# Fitting an antibody to a VapC toxin

This site on a bacterial type II toxin-antitoxin VapC family toxin poses a mixed chemical problem. Greasy side chains, which favor burial, lie among charged and polar ones, which need water or a suitable partner. A binder has to accommodate both.

The target sequence: MRKVLIDTNMYSAFKRGNKDIVSAFQHIDYIGINIVVLAELYAGFKGSKKENSNRIELESFINSPRVHFINNDMDTADFYAQIFNSLKKKGTPIPTNDIWIAASALQNGLALFTLDKHFQYVDGLILK

The starting antibody Fv: VH: EVQLVESGGGLVQPGRSLRLSCTTSGFTFKNSGISWFRQAPGKGLEWVGFIRAKVSVSTAEYAAFVKGRFTISRDDSRSIAYLQMTSLKPEDTAVYYCSRAPQQKSASYYWGQGTLVTVSS VL: DILMTQTPLSLSVTPGQPASISCKSSQSLDIPSPLFPFYWYLQKPGQSPQLLIYEASFRASGVPERFSGSGSGTDFTLKIRRVEAEDVGVYYCMQLGYDSLTFGQGTKVEIK

Residues labelled heavy or light are the antibody's, numbered sequentially along each chain. All structures and outcomes here are model predictions, and experiments might show something different. Each mutant is built on and compared with the incumbent, the best design so far.

## Glutamate in place of light Tyr54

Problem: Is this framework edit predicted to impair binding?

Solution: Yes, severely. The tyrosine lies against the target's Pro65 and Arg66, whereas the mutant cannot be placed reliably. Glutamate could in principle pair with arginine, but it probably cannot replace the ring's broad surface.

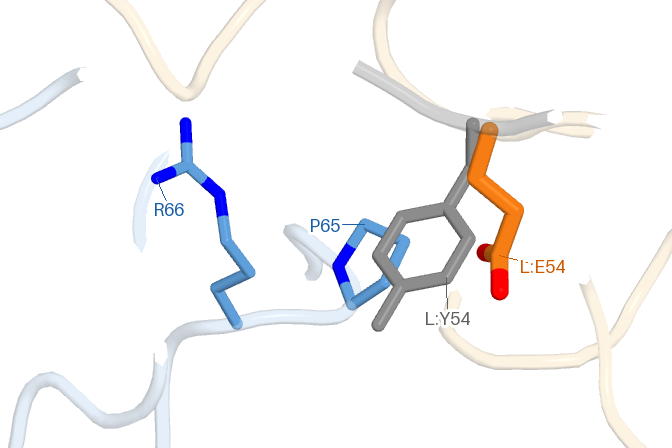
Glutamate in place of light Tyr54 near Pro65 and Arg66, with the old side chain gray, the new one orange and target residues blue. Throughout, dashed lines are the polar contacts of just the one model drawn; the text goes by what most predictions agree on, which may be fewer bonds.

## Glutamine in place of light Phe58

Problem: Would this CDR-L2 edit make modelled binding worse or better?

Solution: Much worse. The phenylalanine rests on the target's Asp29 and Arg66; with glutamine, no trustworthy pose emerges. Aromatic faces sit well against arginine, and a flexible amide is likely a poor substitute.

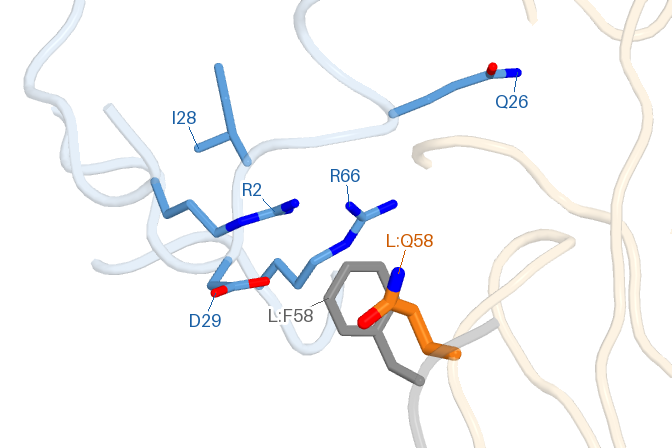
Glutamine in place of light Phe58, with the target's Gln26, Asp29 and Arg66.

## Glutamine in place of light Ser33, tryptophan in place of light Tyr54 and Phe58

Problem: Tighter or looser predicted binding after these edits?

Solution: Far looser. In the incumbent, light Ser33 in CDR-L1 hydrogen-bonds to the backbone of target Glu57, and both rings touch target Arg66. The mutant's placement is uncertain. Every replacement is larger, so crowding is plausible, but no single edit can be blamed.

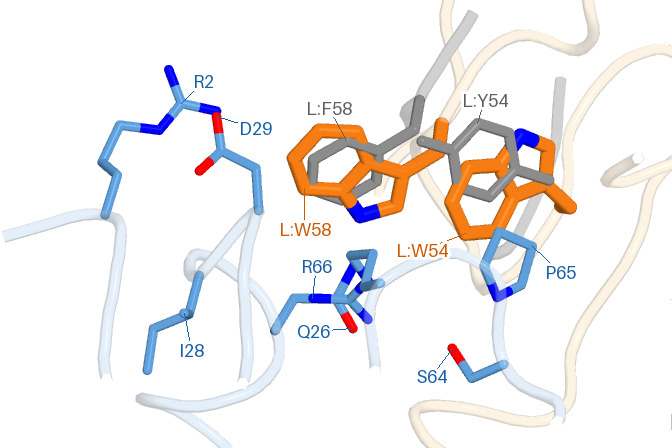
Tryptophan in place of light Tyr54 and Phe58, near the target's Asp29, Pro65 and Arg66.

## Aspartate in place of light Tyr54

Problem: How does this edit look for predicted binding?

Solution: Very poor. The model finds no dependable arrangement to replace the one with tyrosine against target Pro65 and Arg66. Both acids fare badly here, suggesting that a ring matters more than a charge opposite to arginine's.

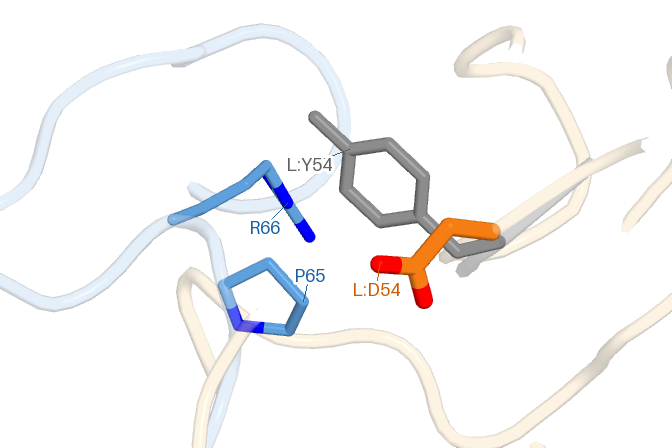
Aspartate in place of light Tyr54, overlaid on the incumbent's pose beside target Pro65 and Arg66.

## Phenylalanine in place of light Pro32, glutamate in place of light Tyr54, isoleucine in place of light Phe58

Problem: What would you expect these edits to do to binding strength?

Solution: Probably weaken it greatly. The CDR-L1 proline normally meets target Phe14 and Lys15, while the rings flank target Arg66. The mutant has no credible pose. The glutamate edit is very damaging alone, so this says little about its companions.

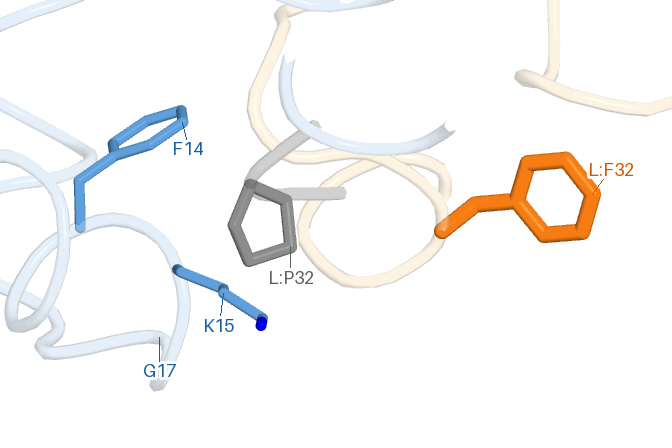
Phenylalanine in place of light Pro32, superposed on the incumbent's pose near target Phe14 and Lys15.

## Glycine in place of heavy Gln104, leucine in place of light Tyr98

Problem: Assume both edits are introduced. Is binding predicted to drop?

Solution: Yes. The CDR-H3 glutamine only grazes target Ser64 and Pro65, while the CDR-L3 tyrosine leans on target Glu57 and Ser60. The mutant's docking is unresolved. Either losing the ring or loosening the loop with glycine could be responsible.

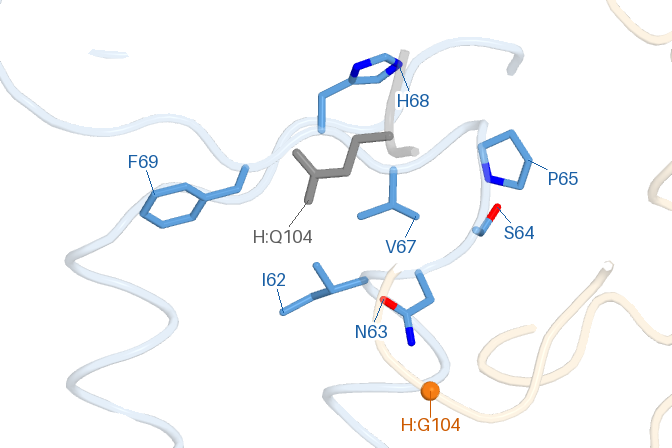
Glycine in place of heavy Gln104, laid onto the incumbent's pose near target Asn63, Ser64 and Pro65.

## Arginine in place of light Pro34

Problem: Does this CDR-L1 edit impair computed binding?

Solution: No, it improves it, and the mutant becomes the incumbent. Proline packs against target Ser60, whereas arginine just brushes Ser60 and Phe14. Light Ser33 gains packing on target Lys15, but light Pro32 loses its packing on Phe14 and Lys15, and light Leu35 leaves Ser64. These contacts do not readily explain the gain; removing a rigid proline may let the loop resettle.

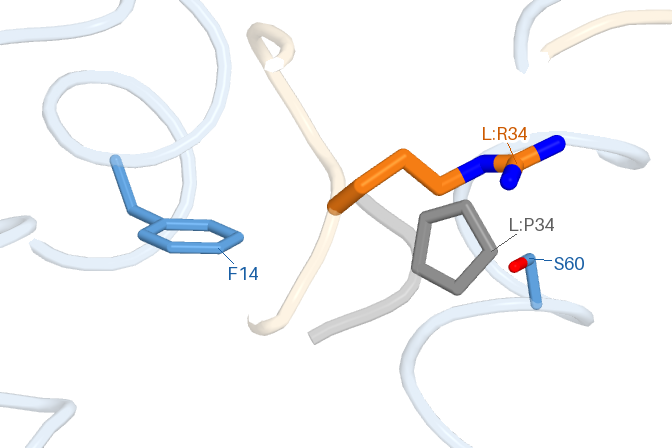
Arginine in place of light Pro34, with the target's Phe14 and Ser60.

## Phenylalanine in place of light Ser33

Problem: Would this edit be expected to make binding worse or better?

Solution: Worse. Serine now touches target Lys15 and Glu57, and phenylalanine keeps only Glu57. Heavy Pro102 also loses contact with target Pro65. A bulky, greasy ring between charged residues may nudge the antibody out of position.

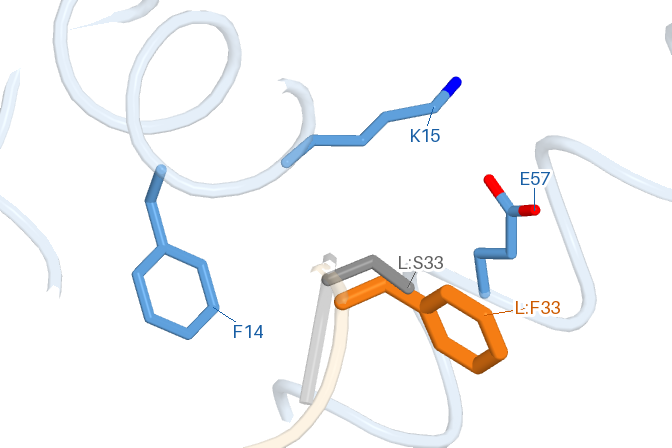
Phenylalanine in place of light Ser33, among the target's Phe14, Lys15 and Glu57.

## Asparagine in place of light Pro32, arginine in place of light Leu35

Problem: Tighter or looser modelled binding with this pair?

Solution: Much looser. The proline merely skims target Lys15, but the CDR-L1 leucine nestles against target Phe14, Phe25, Ile31 and Phe61. The model cannot settle on a pose for the mutant. Putting a charge into that greasy patch is the likelier cause, though neither edit is tested alone.

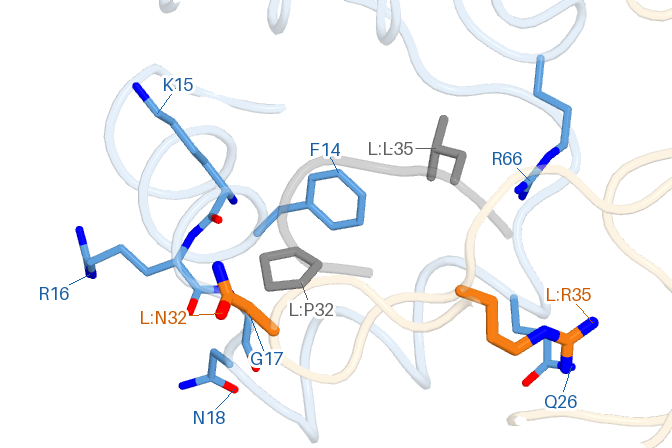
Asparagine in place of light Pro32 and arginine in place of light Leu35, overlaid on the incumbent's pose near target Phe14, Lys15 and Gln26.

## Serine in place of heavy Ala53, glycine in place of light Ser33

Problem: How do these edits look for computed binding?

Solution: Promising: it improves, and both carry forward. In CDR-H2, alanine's faint contact with target Glu59 gives way to no lasting contact. Glycine trades serine's packing on target Lys15 and Glu57 for a glancing touch on Phe14 and Lys15. Extra backbone freedom may help, but the contacts explain little and the credit cannot be divided.

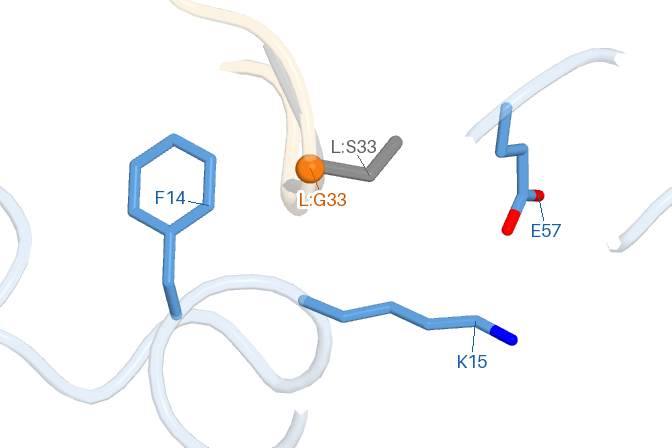
Glycine in place of light Ser33, with the target's Phe14, Lys15 and Glu57.

## Aspartate in place of heavy Gln104, leucine in place of light Phe36, phenylalanine in place of light Tyr54

Problem: What should we expect these edits to do to binding strength?

Solution: Probably strengthen it, and this mutant takes over as incumbent. Aspartate grazes target Asn63, as glutamine does. The smaller CDR-L1 leucine keeps target Gln26 but gives up Val22. Light Phe54 covers target Pro65 and Arg66, where the outgoing incumbent's tyrosine packs only on Pro65. The ring thus seems able to work without its hydroxyl, although any of the edits could drive the gain.

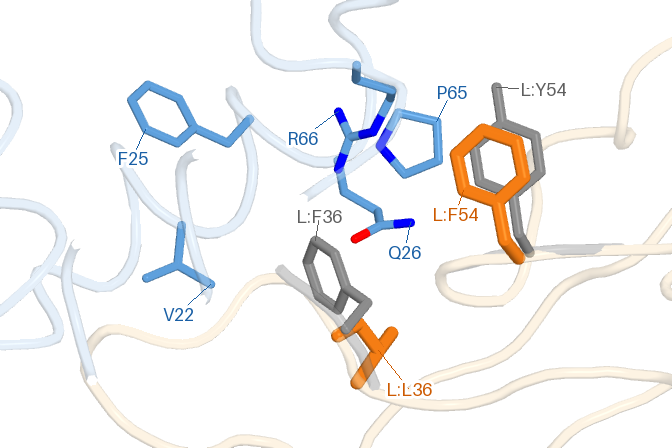
Leucine in place of light Phe36 and phenylalanine in place of light Tyr54, near target Val22, Gln26, Pro65 and Arg66.

## Arginine in place of heavy Gly33

Problem: Suppose this CDR-H1 edit is made. Is binding predicted to fall?

Solution: No, it is predicted to stay about level, so the incumbent remains. Neither residue engages the target consistently. Elsewhere, heavy Ser53 gains a hydrogen bond to target Glu59, heavy Gln103 meets Asn63 and light Arg34 packs against Ser60, without evident benefit.

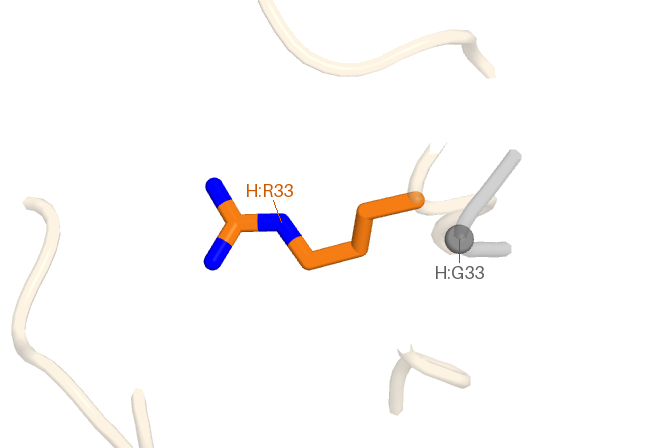
Arginine in place of heavy Gly33, with no target residue near enough to draw.

## Threonine in place of heavy Val55, glutamate in place of heavy Lys105, proline in place of light Tyr98

Problem: Do these edits impair predicted binding?

Solution: Yes, badly. The CDR-H2 valine has no persistent target contact, but the CDR-H3 lysine hydrogen-bonds to the backbone of target Ile62 and Val67 and rests on Asn63. The tyrosine covers target Ile56, Glu57 and Ser60. No convincing complex emerges for the mutant, and losing either the lysine or the ring could account for that.

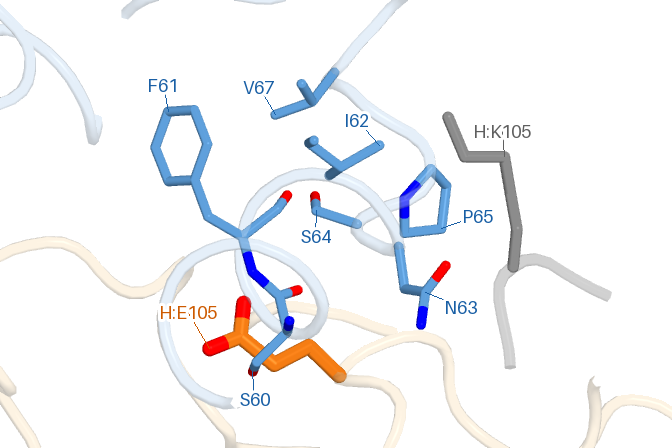
Glutamate in place of heavy Lys105, superposed on the incumbent's pose near target Ile62, Asn63 and Val67.

## Tyrosine in place of heavy Ser58, glutamate in place of heavy Lys105, serine in place of light Asp99

Problem: Would these edits leave modelled binding worse or better?

Solution: Far worse. Heavy position 58 (CDR-H2) and light position 99 (CDR-L3) make no steady target contact before or after. Glutamate loses the lysine's hold on target Ile62, Asn63 and Val67 and only brushes Pro65, while heavy Ser53 gains a hydrogen bond to target Glu59. Lysine can donate hydrogen bonds to backbone carbonyls and charged glutamate cannot, making this edit the main suspect, though it is never isolated.

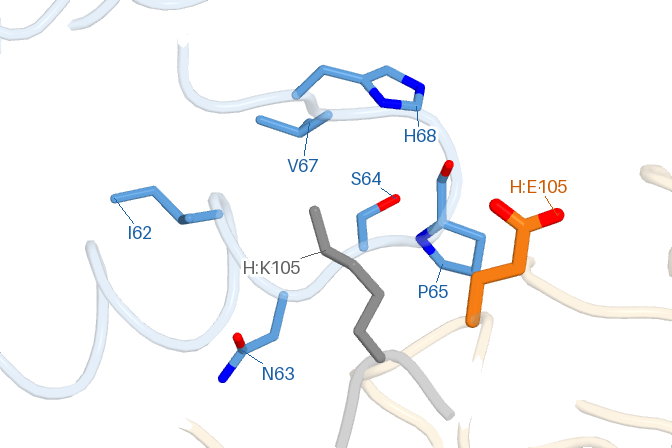
Glutamate in place of heavy Lys105, with the target's Ile62, Asn63, Pro65 and Val67.

## What this target wants

The best design is the remaining incumbent, predicted to bind far better than the start, with a confidently modelled interface. It carries the edits to heavy Ser53 and Asp104 and light Gly33, Arg34, Leu36 and Phe54.

Its sequence: VH: EVQLVESGGGLVQPGRSLRLSCTTSGFTFKNSGISWFRQAPGKGLEWVGFIRSKVSVSTAEYAAFVKGRFTISRDDSRSIAYLQMTSLKPEDTAVYYCSRAPQDKSASYYWGQGTLVTVSS VL: DILMTQTPLSLSVTPGQPASISCKSSQSLDIPGRLLPFYWYLQKPGQSPQLLIFEASFRASGVPERFSGSGSGTDFTLKIRRVEAEDVGVYYCMQLGYDSLTFGQGTKVEIK

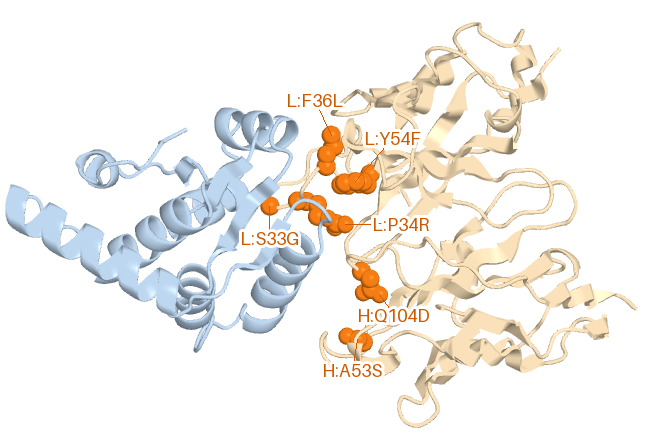
The final complex, with the target pale blue, the binder pale orange and side chains changed from the start as orange spheres.

The predictions favor a nonpolar light Leu35 against target Phe14, Phe25 and Phe61, and aromatic light Phe54 and Phe58 around target Arg66, whose salt bridge comes from light Glu55. Light Tyr98 supplies another ring over target Ile56, Glu57 and Ser60.

Hydrogen bonds complete the modelled interface: heavy Lys105 to the backbone of target Ile62 and Val67, heavy Ser56 to Glu59, and light Glu55 and Ser57 to Gln26. In CDR-L1, the predictions favor a small residue at 33 and arginine at 34. Light Gly33 bonds backbone to backbone with target Lys15, and light Arg34 hydrogen-bonds to Ser60.

They argue against acids at light 54, glutamine at light 58 and a bulky ring at light 33. Less certainly, because these edits appear only in combinations, they also disfavor tryptophans at light 54 and 58, a charge at light 35, removing the ring at light 98 and reversing the charge at heavy 105.